Student: The target is acetolactate synthase from Marivivens: MPSGLSVTLHEVIAEEGLTRFRFIAPAIADLDYADVSADIATLCETVAIPSLDEGVEQVVISLSAEIVPFGETAPEITQFFDPFVIEDGRCMWEPF

The starting minibinder is: SEKDERIRSLFEQIVEIFADRNDPKARSILEKIREIIDELISGEFEDREARKRAIERIKKLLARLLAMDIPASEFMEILKIGKELIRLLEQ

All structures and effects here are computed predictions, untested by experiment.

Does the binder attach better after M68L, F75Y and I78V?

Tutor: Yes, it is predicted to attach better. In the binder's loop, L68 keeps the backbone hydrogen bond to target R20 and adds hydrophobic contact with target F81. On helix 4, Y75 lies against target L18, Q58 and V60 as phenylalanine does, but now carries a hydroxyl and hydrogen-bonds to Q58. Residue 78 only grazes target F96 either way. The new contacts plausibly help, though no single mutation can be credited. This candidate becomes the parent, on which further mutations are made.

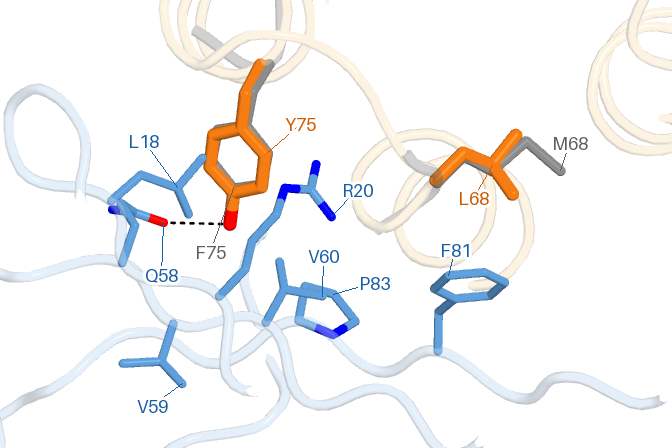
F75Y and M68L near target L18, R20, Q58, V60 and F81, with old side chains gray, new ones orange and target residues blue. The close-ups each come from a single predicted structure, whose polar contacts are dashed; a bond that most other predictions lack is treated as absent in the text.

Student: Would dropping I29A with K60E mean missing a better binder?

Tutor: Yes, predicted binding improves, so both join the parent. Residue 29, on helix 2, has no lasting target contact in either form, and residue 60, on helix 3, rests on target W93 in both. Those contacts don't explain the gain. It may be indirect: binder D23, P24 and K25 now reach target T73, P75 and F81 respectively, although some other contacts fade.

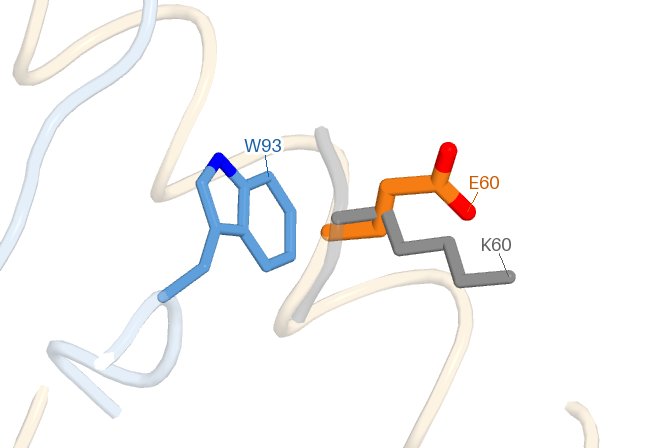
K60E beside target W93.

Student: How should L66F rank against the parent?

Tutor: Below it in predicted binding. On helix 3, leucine meets target P95 and F96, and phenylalanine also reaches P83. However, binder P24 and K25 lose their contacts with target P75 and F81. Perhaps the bulky ring shifts how the binder sits.

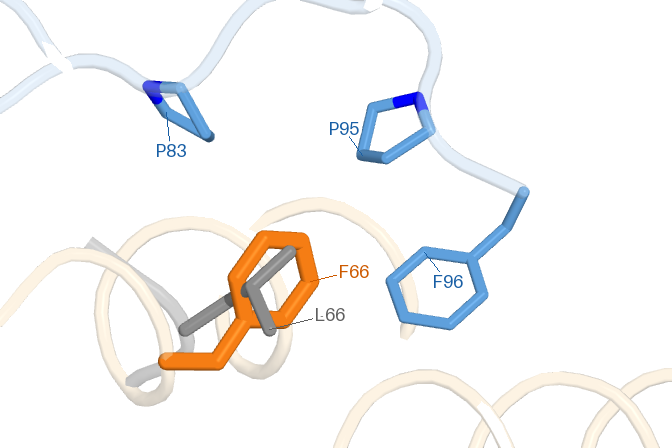
L66F among target P83, P95 and F96.

Student: Should the combination of R64K, L79I and K83E be avoided?

Tutor: Yes, modelled binding drops sharply. On helix 3, R64 lies against target Y33 and W93, hydrogen-bonds to Y33 and the F81 backbone, and forms a salt bridge with D82. Lysine keeps the charge but lacks arginine's flat, hydrogen-bonding head, and holds none of these. On helix 4, I79 gives up leucine's close fit against target P95 and F96, while residue 83 still meets F96. The losses at 64 and 79 could both contribute.

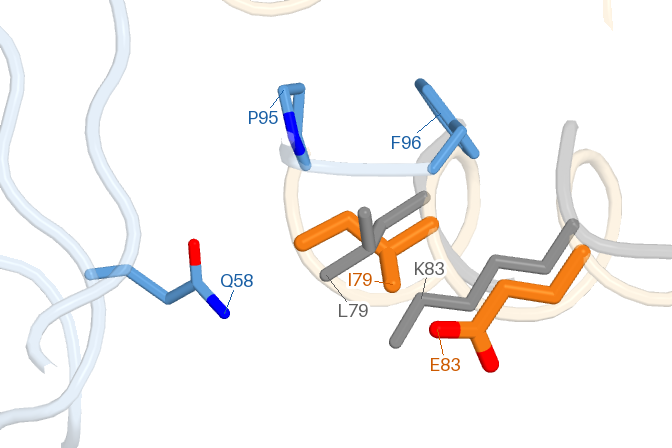
L79I and K83E near target Q58, P95 and F96.

Student: Is M76P bad news for binding?

Tutor: Yes, it is predicted to weaken it. M76, on helix 4, touches target G17, whereas proline finds no steady partner. Binder A72 also loses its backbone hydrogen bond to target E15, and binder D69 its salt bridge to target R20. Proline lacks an amide hydrogen and may distort the helix and adjoining loop.

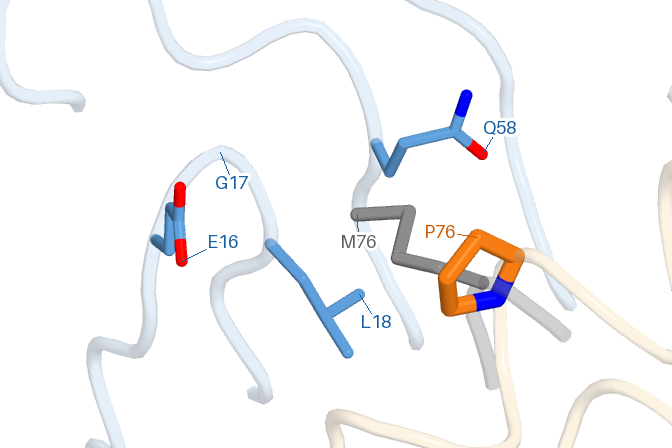
M76P near target E16, G17, L18 and Q58.

Student: Does the binder attach better after A63S, L68M and L79K?

Tutor: No, it is expected to attach less well. On helix 3, alanine 63 nestles against target W93 and P95, which serine only brushes. Restoring methionine at 68 loses target F81. K79 hydrogen-bonds to target Q58 and keeps P95, but leaves F96. Each mutation gives up nonpolar contact, which the new bond apparently cannot repay.

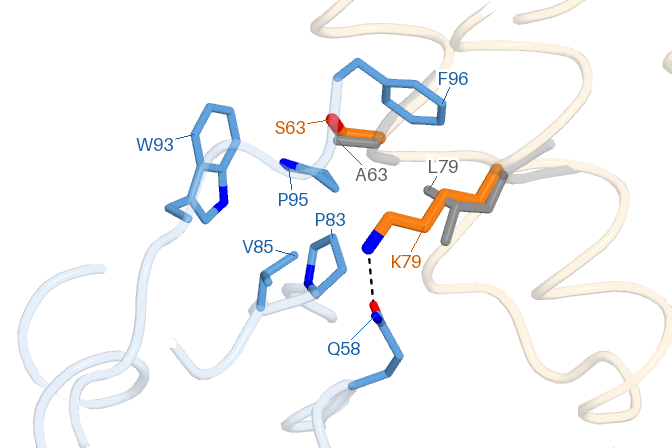
L79K and A63S near target Q58, W93, P95 and F96.

Student: I'm tempted to drop L66I. Would I miss a better binder?

Tutor: Yes, keep it: computed binding improves, making this the new parent. Isoleucine retains target P95 and F96, adds P83, and gains a backbone hydrogen bond to target R20, though the binder loses a little contact at target G71 and P75. Phenylalanine reaches P83 too, so that contact alone is an unlikely explanation. The compact, branched side chain may seat the backbone better against R20.

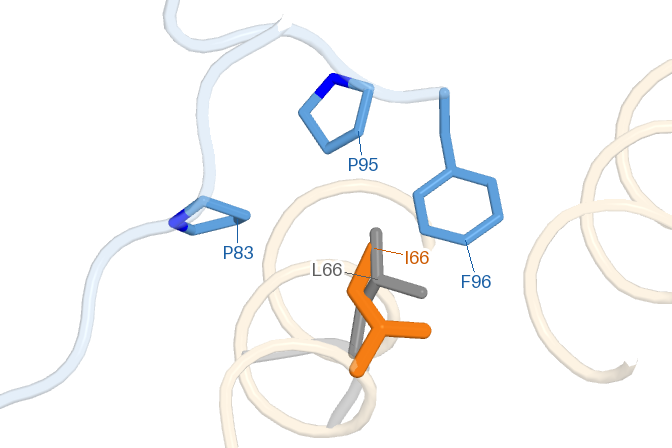
L66I among target P83, P95 and F96.

Student: Where does L68Q rank against the parent?

Tutor: Far below it in predicted binding. Glutamine keeps the backbone bond to target R20 but loses leucine's contact with target F81. Binder I66 also lets go of target R20 and P83. A polar amide seems a poor partner for the aromatic ring, and the disturbance appears to spread.

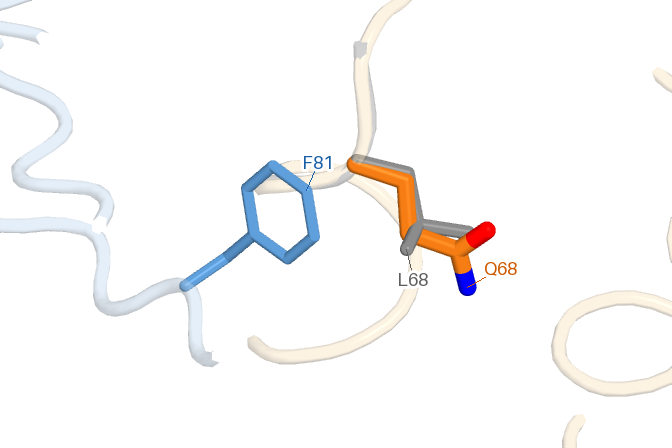
L68Q beside target F81.

Student: Should K25L with L68A be avoided?

Tutor: Yes, expected binding falls steeply. On helix 2, K25L removes only a faint touch on target Q79. A68 no longer reaches target F81, and the bond from binder I66 to target R20 disappears again. Given L68Q, losing L68 is the likelier cause, though this pair doesn't isolate it.

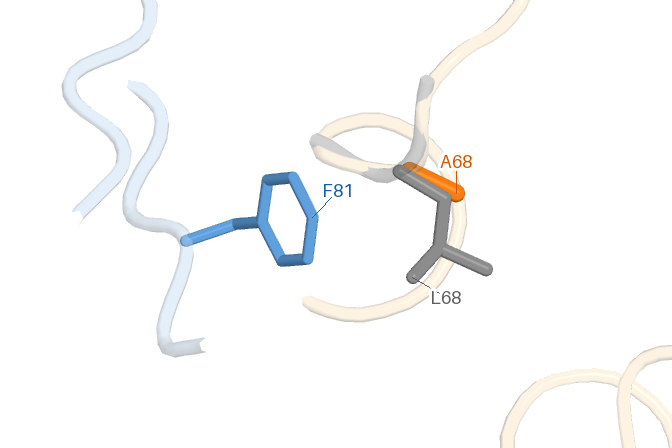
L68A beside target F81.

Student: Are R21K and E35K bad news for binding?

Tutor: Neither good nor bad, by prediction, so the parent stays. Binder loop residue R21 skims target G71 and T73, and lysine skims only T73. Residue 35, on helix 2, has no steady target contact with either charge. Both seem peripheral.

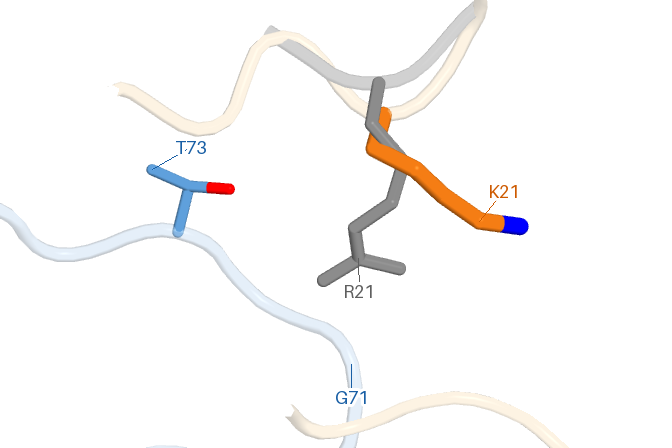
R21K near target G71 and T73.

Student: Does the binder attach better after R21L and Y75R?

Tutor: No, modelled attachment is much weaker. Residue 21 remains marginal. R75 still hydrogen-bonds to target Q58 and touches L18, but loses tyrosine's packing against Q58 and V60. Binder I66, A67 and D69 also lose polar links to target R20. This suggests that a hydrogen bond at 75 cannot replace the ring's fit.

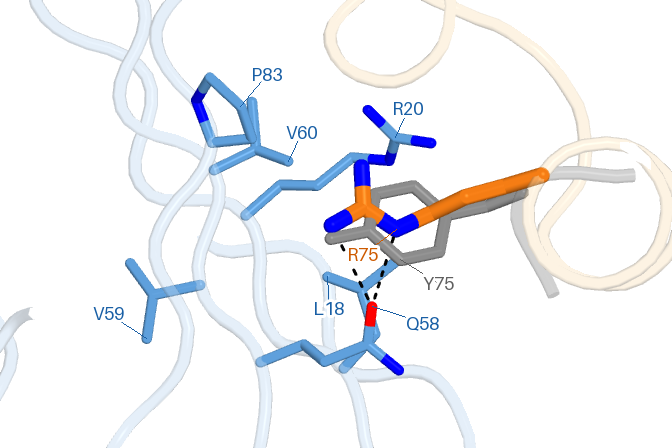
Y75R near target L18, R20, Q58 and V60.

Student: Would dropping D23L with A63K cost me a better binder?

Tutor: No, drop it: predicted binding declines greatly. The binder's loop loses its contact from residue 23 to target T73. K63 meets target P83, W93 and P95 just as alanine does, but binder E60 loses target W93, and binder R64 loses target Y33 and the D82 salt bridge. The long, positive lysine may displace its neighbors, though D23L could share the blame.

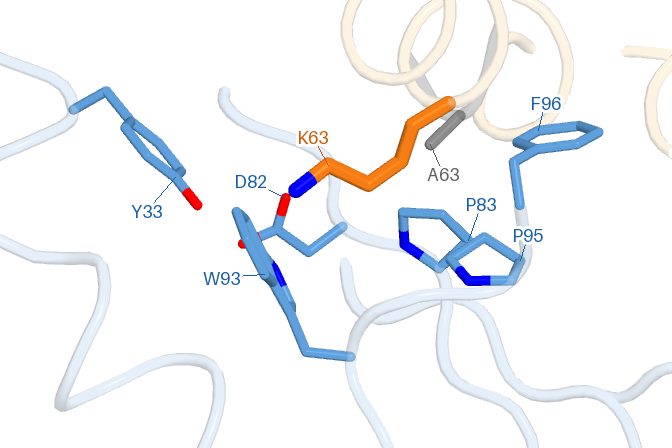
A63K near target Y33, D82, P83, W93 and P95.

Student: How should S73R rank against the parent?

Tutor: Level with it in computed binding, and it isn't carried forward. Neither serine nor arginine at this helix 4 position holds on to the target in this candidate, which fits the lack of effect.

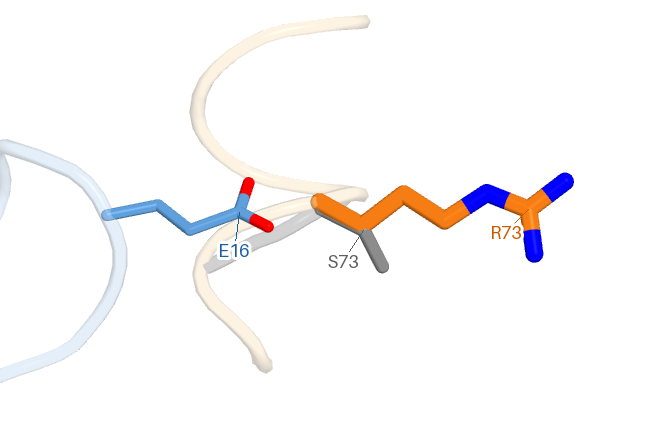
S73R near target E16.

Student: Should P24L together with S73R be avoided?

Tutor: Not necessarily; the pair is predicted to be neutral, and the parent stands. On helix 2, leucine loses proline's light touch on target T73 and P75. Here R73 does form a salt bridge, with target E16. It may be worth little in competition with water, or be offset by the changes around binder residue 24.

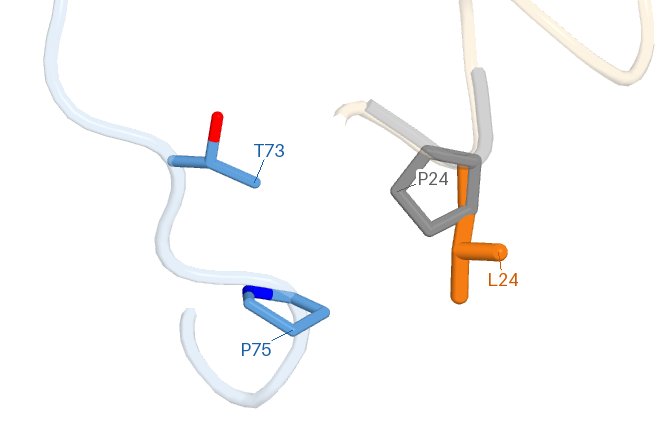
P24L near target T73 and P75.

Student: Is L62I with L68E bad news?

Tutor: Yes, very bad news for predicted binding. Residue 62, on helix 3, meets target F96 either way. E68 retains both target F81 and the backbone bond to R20, yet binder I66 loses target R20 and P83. Placing a carboxylate against a nonpolar ring probably costs hydration, although L62I may also contribute.

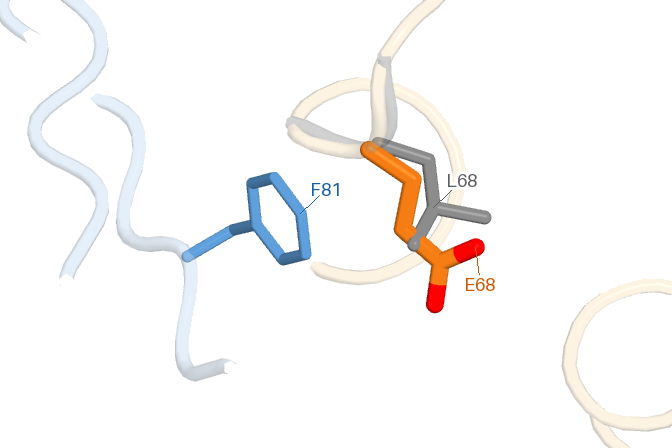
L68E beside target F81.

Student: Does the binder attach better after L62F, D69E and L79G?

Tutor: No, it is modelled to attach less well. F62 still meets target F96. In the loop, the longer E69 keeps target R22 and F70 and gains F81 and the G71 backbone, but loses the R20 salt bridge. Glycine at 79 gives up leucine's packing against target P95 and F96 and may loosen helix 4. Binder I66 also loses target R20 and P95. The mutations' effects can't be separated.

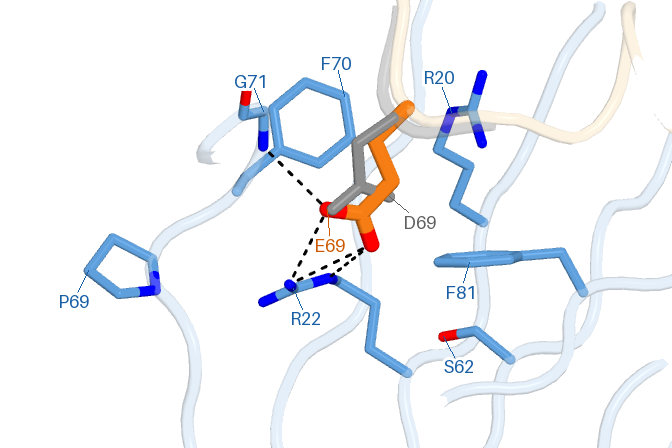
D69E near target R20, R22, F70, G71 and F81.

Student: Which design is best overall?

Tutor: The one carrying I29A, K60E, L66I, M68L, F75Y and I78V. It is predicted to bind far better than the start, with a confidently modelled interface. Its sequence is: SEKDERIRSLFEQIVEIFADRNDPKARSALEKIREIIDELISGEFEDREARKRAIERIKELLARLIALDIPASEYMEVLKIGKELIRLLEQ

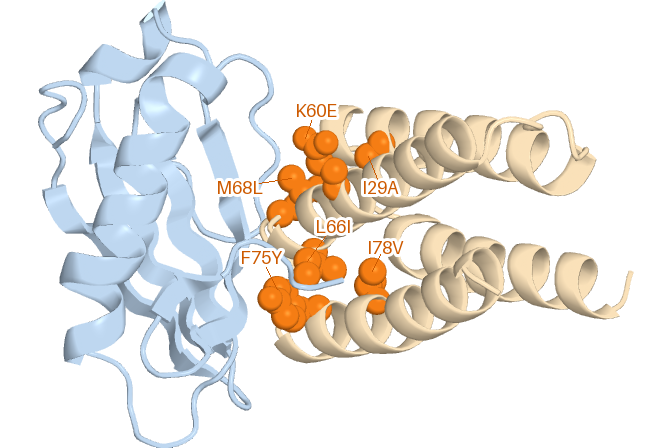
The final complex, with the target pale blue, the binder pale orange and side chains that differ from the start as orange spheres.

Student: What does this target want from a binder?

Tutor: The predictions favor close nonpolar packing around a polar anchor. The anchor is target R20, hydrogen-bonded by the backbones of binder residues 66, 67, 68 and 70, while binder D69 pairs with target R20 and R22.

The clearest preferences, each backed by a single mutation, are isoleucine at binder 66, against target P83, P95 and F96, and leucine at 68, against target F81. Combined mutations suggest tyrosine at 75 for target L18, Q58 and V60, a small alanine at 63 for target W93 and P95, arginine at 64 for target Y33 and D82, and leucine at 79 for target P95 and F96.

In the binder, the predictions disfavor phenylalanine at 66, proline at 76 and glutamine at 68, and probably also a tiny or charged residue at 68 or positive charges at 63, 75 and 79. The mutations tried at 35 and 73 appear to matter little, and an added contact alone does not ensure better predicted binding.